How does a binder grip a surface where greasy helical side chains lie among acidic groups and exposed backbone? Covering the first can be favorable, but burying the others without polar partners carries a cost. That is the problem posed here by a copper chaperone from Clostridia, or possibly one domain of it, and the binder is a 125-residue nanobody.

Target sequence: MKISIKINNLNKSTDVTTIRNILTNEEGIVACEISKAKKEVQIVYDNLTISSEDIINLIEMAGYMIES

Starting nanobody: QVQLQESGGGLVQAGGSLRLSCAASGRTSNFFAMGWYRQAPGKEREFVATIRINGITNYADSVKGRFTISRDNAKNTVYLQMNSLKPEDTAVYYCAALVRFRSGSGGRIVYTGYWGQGTQVTVSS

Modelled complex:
Amino acid sequence: MKISIKINNLNKSTDVTTIRNILTNEEGIVACEISKAKKEVQIVYDNLTISSEDIINLIEMAGYMIES
Amino acid sequence: QVQLQESGGGLVQAGGSLRLSCAASGRTSNFFAMGWYRQAPGKEREFVATIRINGITNYADSVKGRFTISRDNAKNTVYLQMNSLKPEDTAVYYCAALVRFRSGSGGRIVYTGYWGQGTQVTVSS
Repeated sequence: MKISIKINNLNKSTDVTTIRNILTNEEGIVACEISKAKKEVQIVYDNLTISSEDIINLIEMAGYMIES
Repeated sequence: QVQLQESGGGLVQAGGSLRLSCAASGRTSNFFAMGWYRQAPGKEREFVATIRINGITNYADSVKGRFTISRDNAKNTVYLQMNSLKPEDTAVYYCAALVRFRSGSGGRIVYTGYWGQGTQVTVSS
């Protein structure tokens, strides 16, 4: 499955690195693409392993504010 | 379940310091992450600081260099040392924790968030 998440405070290259590292270290995440310019993360994931709600909780607790 | 209790809030003059504590209790031994958020009257809740189980920290730009998050793994307690406080730091400060577990053998990864009730920090000029 694929989800697109907008993140209000995705401003710096270190934010891209942080989000990528969190996602790529998590089971069930297949791929992610992060655009600082669009403030957007596109995530391909196995929904039998991890849900979109769990992915959102993980990103938010890393200090990122997700646009609903 | 998990309960979070903040302490250390209060009234302080601008330029002063406070140390917030958040103690976790309940049936979990390790948190994936713990952190601090704040909400001023009439504003949205905002991120302040987080610390992950591997020790990696992240700070909001508005507090970087003034605030320090730290964790005592043995006590499941997180601290926020707040220095050089400004009136703009006035808010209710909430502790948050994120627990990661696998549901069943070979099952799904679940992230569950817990929140404290908040502690008031007031910085007067």

Every structure here is predicted, and every outcome is computed from the modelled interface rather than measured. Residues are numbered sequentially along each chain, not by an antibody scheme. All mutations are in the binder, and each trial is made from, and compared with, the current lead, meaning the best design so far.

## Trial 1: N58Y

Binder Asn58, in CDR2, hydrogen-bonds to the backbone of target Ala62. What happens when N58Y puts a ring there?

The variant ranks worse, and the starting design stays. No reliable pose emerges, so it is only an inference that tyrosine cannot reproduce the small amide's bond.

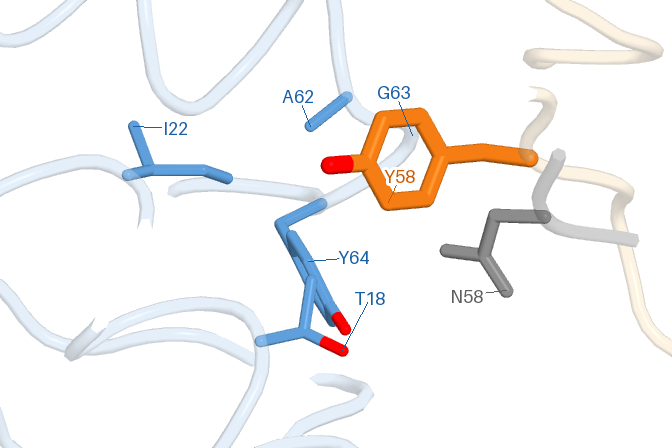
N58Y near target Thr18, Ala62 and Tyr64, with the old side chain gray, the new one orange and target residues blue. Throughout, dashed lines are the polar contacts of just the one model drawn; a bond that most other predictions lack is treated as absent in the text.

## Trial 2: Y111N

In CDR3, Tyr111 hydrogen-bonds to target Glu26 and lies against Glu26, Ile50, Asp54 and Leu58, while its backbone bonds to target Asp54 and Asn57. How does Y111N fare?

Predicted binding is reduced. The complex cannot be modelled with confidence, but asparagine is probably too short to span the same surface.

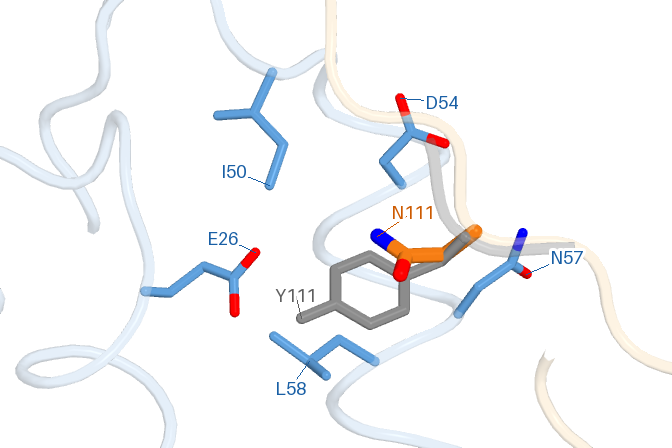
Y111N beside target Glu26, Ile50, Asp54 and Leu58.

## Trial 3: I109P

Ile109 in CDR3 rests on target Ile50 and shares a backbone-to-backbone hydrogen bond with target Thr49. What does I109P do?

It is predicted to be severely damaging, and yields no trustworthy pose. Proline lacks a backbone NH and restricts the chain, either of which could disrupt that pairing.

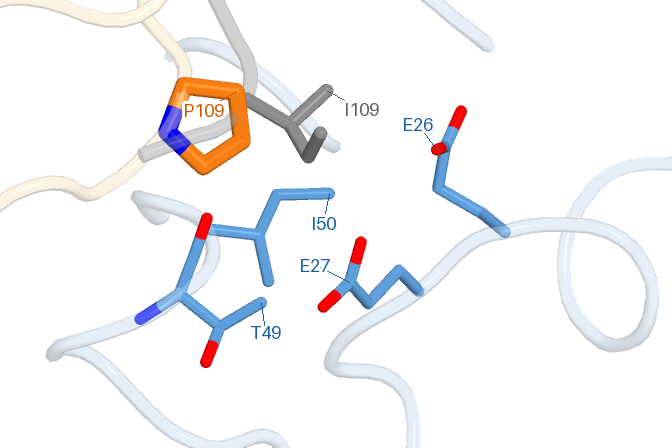
I109P beside target Thr49 and Ile50.

## Trial 4: R52F

Arg52 in CDR2 leans on target Ile22. What follows when R52F exchanges its charge for an aromatic ring?

Predicted binding is greatly improved, and this becomes the current lead. Phe52 touches target Ile22 and Ala62. Binder Phe47, Asn58 and Leu98 gain contacts with target Ala62, Tyr64 and Leu58 respectively, although Ile109 leaves target Ile50. A ring probably suits this nonpolar patch better than a charge with no partner.

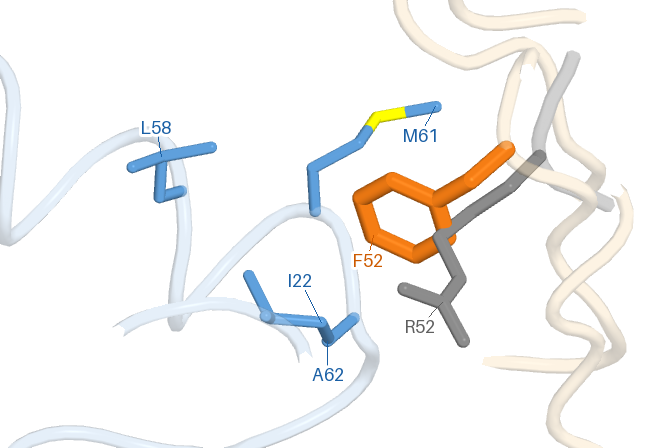
R52F among target Ile22, Leu58, Met61 and Ala62.

## Trial 5: F52L, R102S, I109T, Y111L

Phe52 covers target Ile22 and Ala62. In CDR3, Arg102 forms a salt bridge with target Glu27, Ile109 pairs with target Thr49, and Tyr111 bonds to target Glu26, Asp54 and Asn57. How do F52L, R102S, I109T and Y111L perform together?

They underperform badly in silico. Thr109 keeps the backbone pairing, but Leu52 loses target Ala62, Ser102 has no bridge, and Leu111 loses target Glu26 and Asn57. The cost cannot be assigned to one mutation.

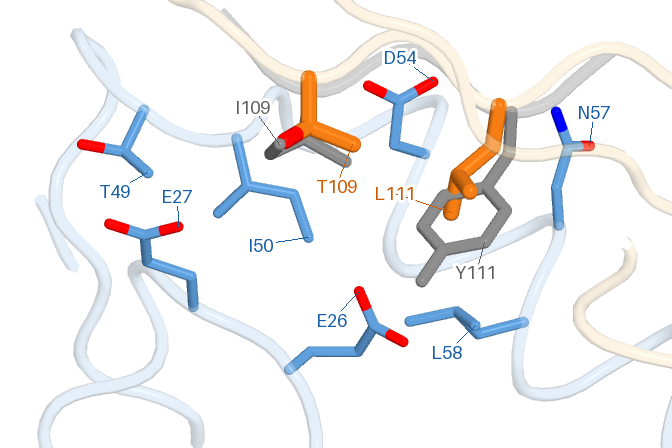
Y111L and I109T near target Glu26, Thr49, Asp54 and Leu58.

## Trial 6: Y111V

Tyr111 stretches from target Glu26 to the helix bearing Asp54, Asn57 and Leu58. What is the effect of Y111V alone?

The design ranks far worse. Val111 holds target Asp54 and Leu58 but gives up Glu26 and Asn57, and contacts gained elsewhere do not compensate. Tyrosine's reach and hydroxyl seem to supply something that a small hydrophobic group cannot.

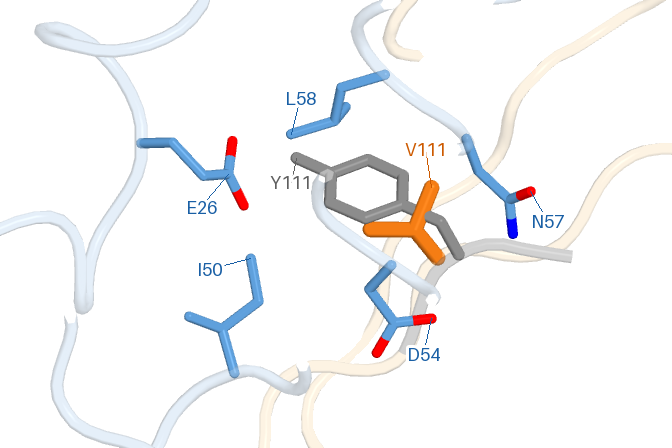
Y111V with target Glu26, Asp54, Asn57 and Leu58.

## Trial 7: I109M

In the current lead, Ile109 makes only its backbone bond to target Thr49. What comes of the longer, unbranched side chain of I109M?

The mutation is predicted to be advantageous and is carried forward. Met109 keeps the bond and reaches target Glu27, while binder Phe32 gains target Glu26 and Tyr111 regains target Ile50. This added packing may explain the gain.

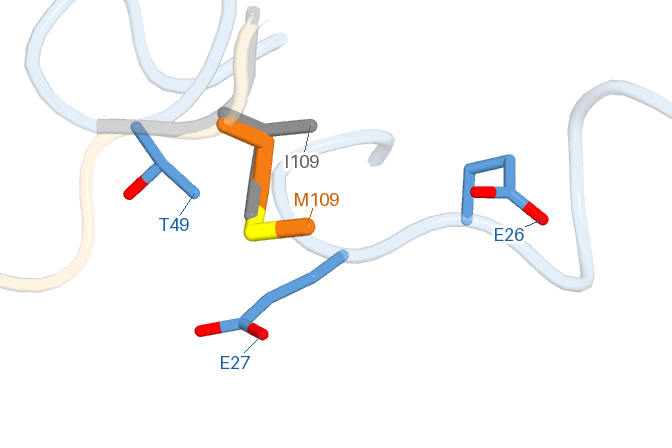
I109M near target Glu26, Glu27 and Thr49.

## Trial 8: F31I, F32N, I56V, M109I

In CDR1, Phe31 has no lasting contact and Phe32 touches target Glu26 and Leu58. Ile56 in CDR2 grazes target Asn21, and Met109 meets target Glu27 and Thr49. Where do F31I, F32N, I56V and M109I leave the design?

It outperforms the current lead in silico and replaces it. Ile31 stays out of contact and Asn32 only brushes target Leu58, but Val56 settles on target Ile22 and Ile109 on target Ile50, its backbone bond intact. Phe52 adds target Met61, binder Asn54 bonds to the backbone of target Asn21, and binder Arg100 gains a bridge to target Glu27. The loops may seat better overall, though no single mutation can be credited.

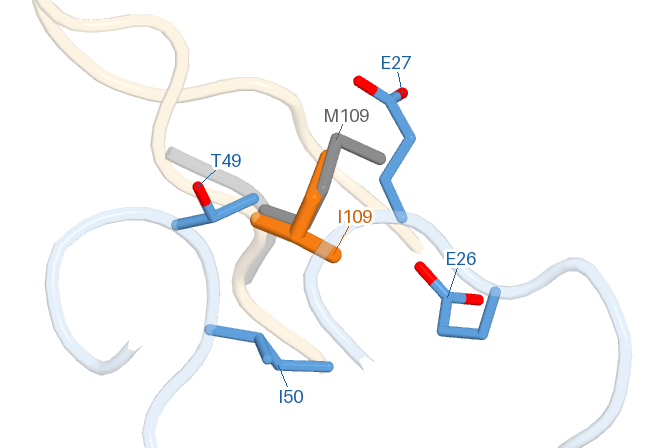
M109I near target Glu27, Thr49 and Ile50.

## Trial 9: V56I, G107P, I109P, V110S

Val56 touches target Ile22, and Ile109 holds target Thr49 and Ile50. Nearby in CDR3, Gly107 skims target Thr49 and Val110 skims target Asp54. What results from V56I, G107P, I109P and V110S?

The combination ranks worse. Ile56 adds packing against target Asn21 and Ser110 changes little, but Pro107 loses touch, Pro109 lacks the backbone bond, and the Arg102 bridge disappears. The prolines plausibly distort CDR3, though their effect is not isolated.

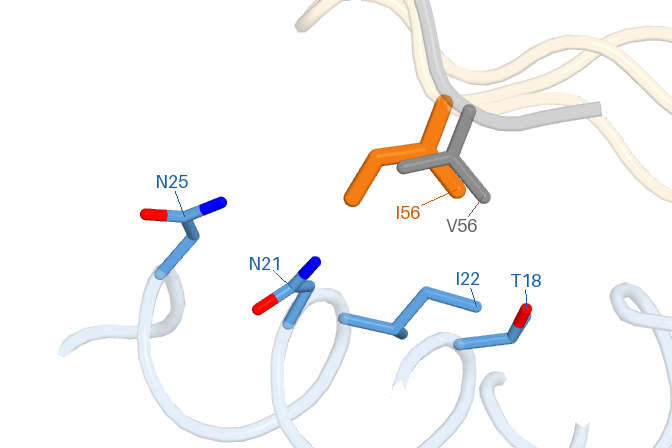
V56I beside target Thr18, Asn21, Ile22 and Asn25.

## Trial 10: A33Y, T50W, L98G, R100Y

Ala33 in CDR1 touches target Met61, while Thr50 in CDR2 bonds to that residue's backbone and contacts target Ala62. In CDR3, Leu98 covers target Asn57, Leu58 and Met61, and Arg100 bridges target Glu26 and Glu27. What do A33Y, T50W, L98G and R100Y bring?

Predicted binding is sharply reduced, with no dependable pose to inspect. Crowding around target Met61, lost leucine packing and lost charge pairing are all possible causes.

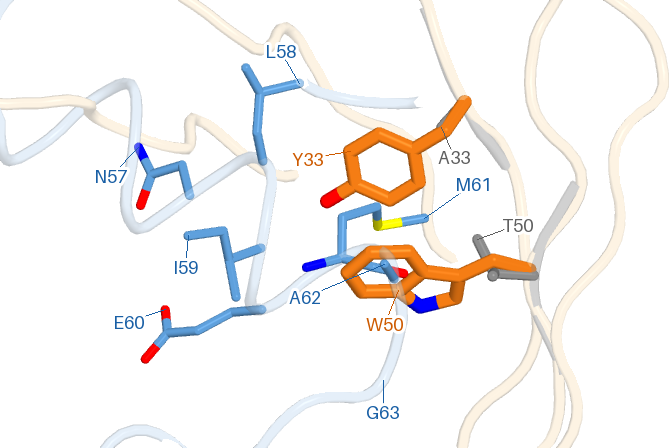
T50W and A33Y laid onto the earlier design's pose, near target Glu60, Met61 and Ala62.

## Trial 11: R102K

Arg102 pairs with target Glu27. Does R102K change the ranking?

Hardly: it is predicted to be tolerated, and the current lead keeps arginine. Lys102 makes the same salt bridge, suggesting that either positive group serves here.

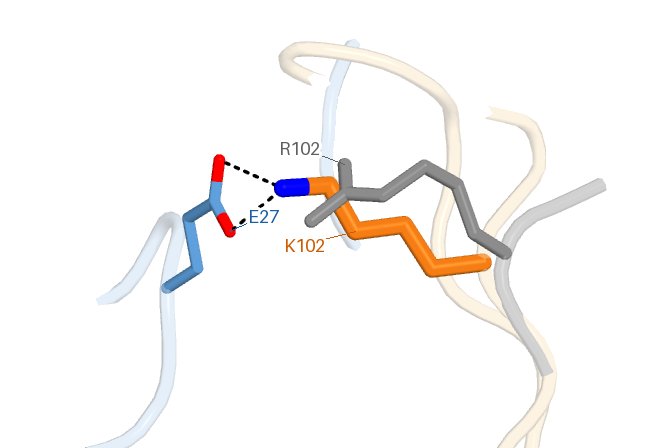
R102K beside target Glu27.

## Trial 12: R100N

Arg100 forms salt bridges with target Glu26 and Glu27. How does the neutral amide of R100N compare?

It is predicted to be damaging. Asn100 makes no persistent contact, and Tyr111 stops packing against target Glu26. A long, positive side chain appears to suit this acidic loop.

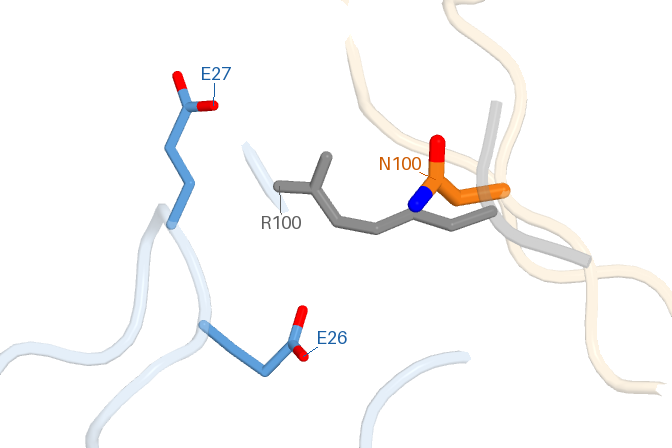
R100N beside target Glu26 and Glu27.

## Trial 13: F52R, N58H, L98N, F101Y

Phe52 contacts target Ile22, Met61 and Ala62; Asn58 bonds to target Ala62 and Tyr64; Leu98 covers target Asn57, Leu58 and Met61. Phe101 in CDR3 has no stable partner. What happens with F52R, N58H, L98N and F101Y?

The variant ranks far worse. Arg52 retains only target Ile22, Asn98 only target Met61, and His58 touches target Tyr64 without either hydrogen bond. Tyr101 remains unengaged. Lost nonpolar packing and lost bonds may both contribute.

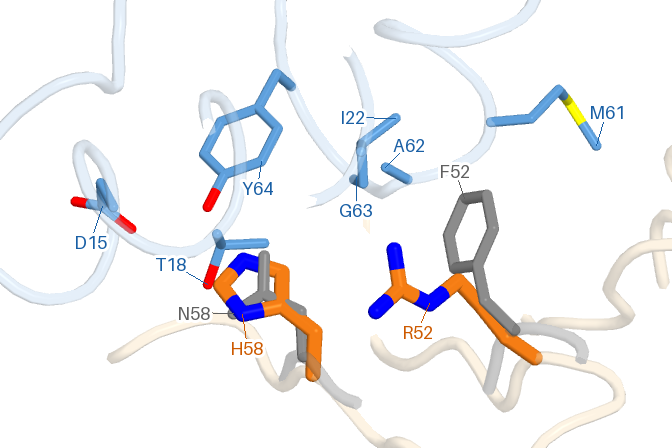
N58H and F52R near target Ile22, Met61, Ala62 and Tyr64.

## Trial 14: I109V

Ile109 pairs with the backbone of target Thr49 and rests on target Ile50. What if I109V trims one carbon?

Predicted binding is essentially unchanged, and isoleucine stays. Val109 trades target Ile50 for Glu27 and preserves the backbone bond, which probably matters more than the exact side chain.

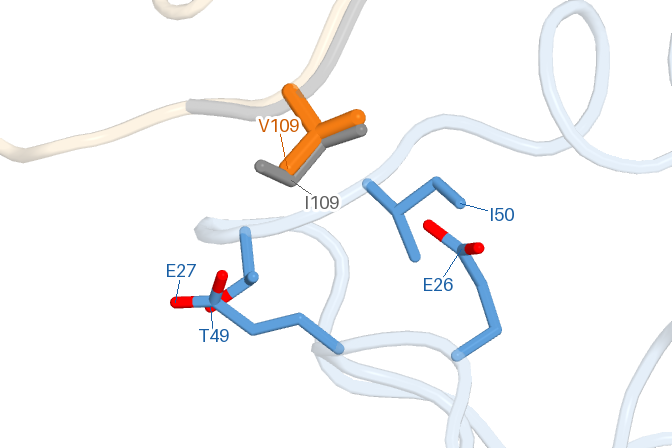
I109V near target Glu27, Thr49 and Ile50.

## Trial 15: G106S, G107P, I109P, G113D

In CDR3, Gly106 and Gly113 lack steady contacts, Gly107 grazes target Thr49, and Ile109 holds target Thr49 and Ile50. How does the design respond to G106S, G107P, I109P and G113D?

It underperforms heavily in silico. Ser106, Pro107 and Asp113 find no lasting partner, and both the backbone bond at binder position 109 and the Arg102 bridge vanish. These losses resemble trial 9, so the contacts do not explain the larger drop.

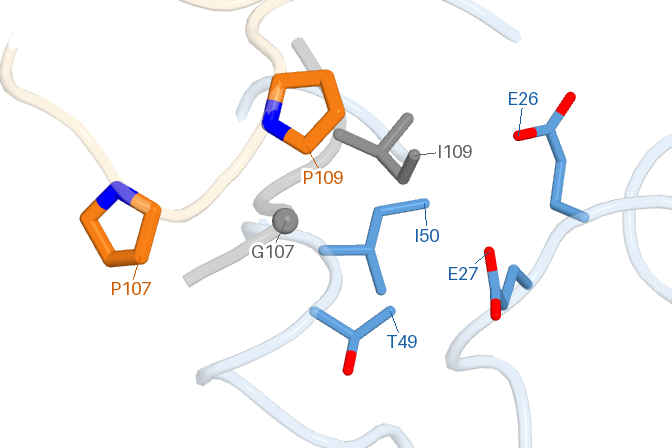
I109P and G107P near target Glu27, Thr49 and Ile50.

## Trial 16: M34L, N58V, A97F, R108K

Met34 in CDR1 and Ala97 in CDR3 lightly touch target Met61. Asn58 bonds to target Ala62 and Tyr64, and Arg108 in CDR3 to the backbone of target Asn47. What is the net effect of M34L, N58V, A97F and R108K?

Predicted binding is reduced. Leu34 and Phe97 remain marginal, while Lys108 keeps its bond and adds target Thr49, Ile50 and Ser51. Val58 touches target Thr18 and Ala62 but forms neither hydrogen bond, a plausible cost that this trial does not isolate.

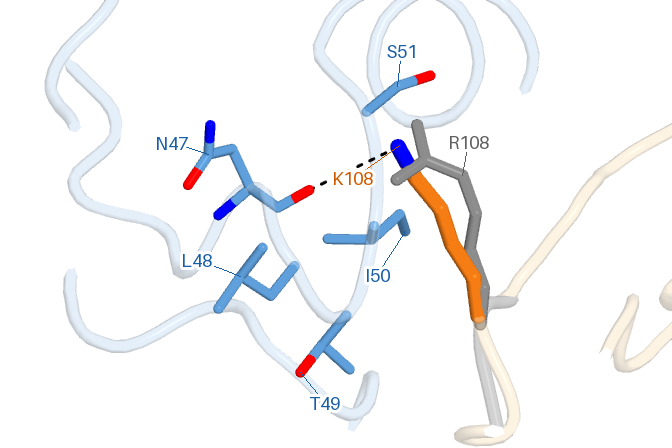
R108K alongside target Asn47, Thr49, Ile50 and Ser51.

## Trial 17: T50I, L98I, R100E, Y111W

Thr50 bonds to the backbone of target Met61, Leu98 covers target Asn57, Leu58 and Met61, Arg100 bridges target Glu26 and Glu27, and Tyr111 bonds to target Glu26, Asp54 and Asn57. How do T50I, L98I, R100E and Y111W rank?

Together they rank far worse. Ile50 and Trp111 of the binder still pack but lose those hydrogen bonds, and Ile98 keeps only target Met61. Glu100 sits close to target Glu26, so repulsion probably adds to the losses.

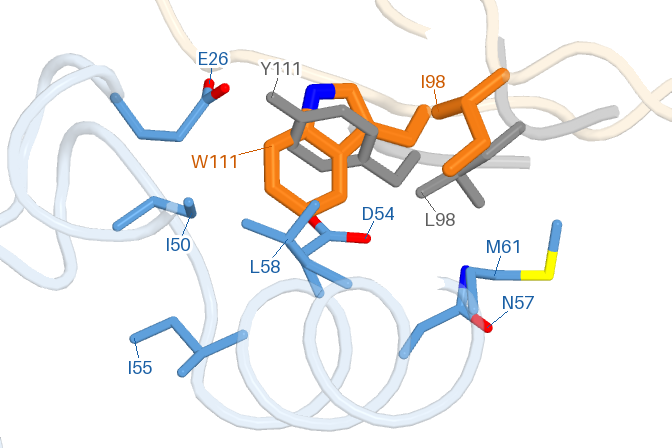
Y111W and L98I among target Glu26, Asp54, Leu58 and Met61.

## Trial 18: F52M

Phe52 lies across target Ile22, Met61 and Ala62. What does F52M, another hydrophobic side chain, do?

It is predicted to be strongly damaging. Met52 keeps target Ile22 and Ala62 but loses Met61, and binder Asn54, Val56 and Arg100 each lose a contact. The broad, rigid ring may help seat the surrounding loops.

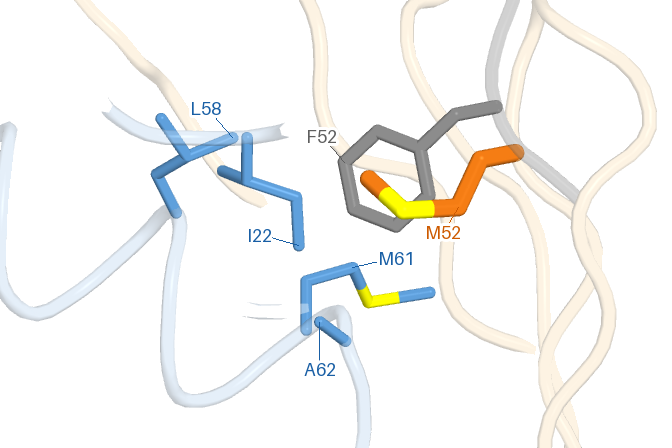
F52M among target Ile22, Leu58, Met61 and Ala62.

## What this target wants from a binder

The best design overall comes from trial 8 and ranks far better than the start, with a confidently predicted interface. It carries F31I, F32N, R52F and I56V, with position 109 back at isoleucine.

Final nanobody: QVQLQESGGGLVQAGGSLRLSCAASGRTSNINAMGWYRQAPGKEREFVATIFINGVTNYADSVKGRFTISRDNAKNTVYLQMNSLKPEDTAVYYCAALVRFRSGSGGRIVYTGYWGQGTQVTVSS

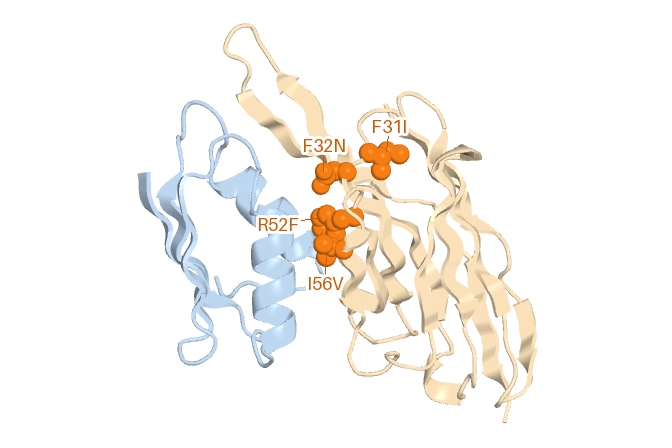
The whole final complex, with the target pale blue, the binder pale orange and side chains that differ from the start as orange spheres.

The predictions favor phenylalanine at binder position 52, over the nonpolar patch of target Ile22, Met61 and Ala62, and tyrosine at 111, which packs against a helix while bonding to target Glu26. They favor positive charge facing target Glu26 and Glu27: arginine at 100, and arginine or lysine at 102. Position 109 accepts isoleucine, valine or methionine, all of which preserve backbone pairing with target Thr49. Binder Asn58 and Thr50 offer small polar groups to the target's backbone, and Leu98 adds packing, although the last two were changed only alongside other mutations.

The predictions disfavor replacing the rings at binder positions 52 and 111 with non-aromatic side chains, a bulky ring at 58, loss of the positive charge at 100, and proline at 109.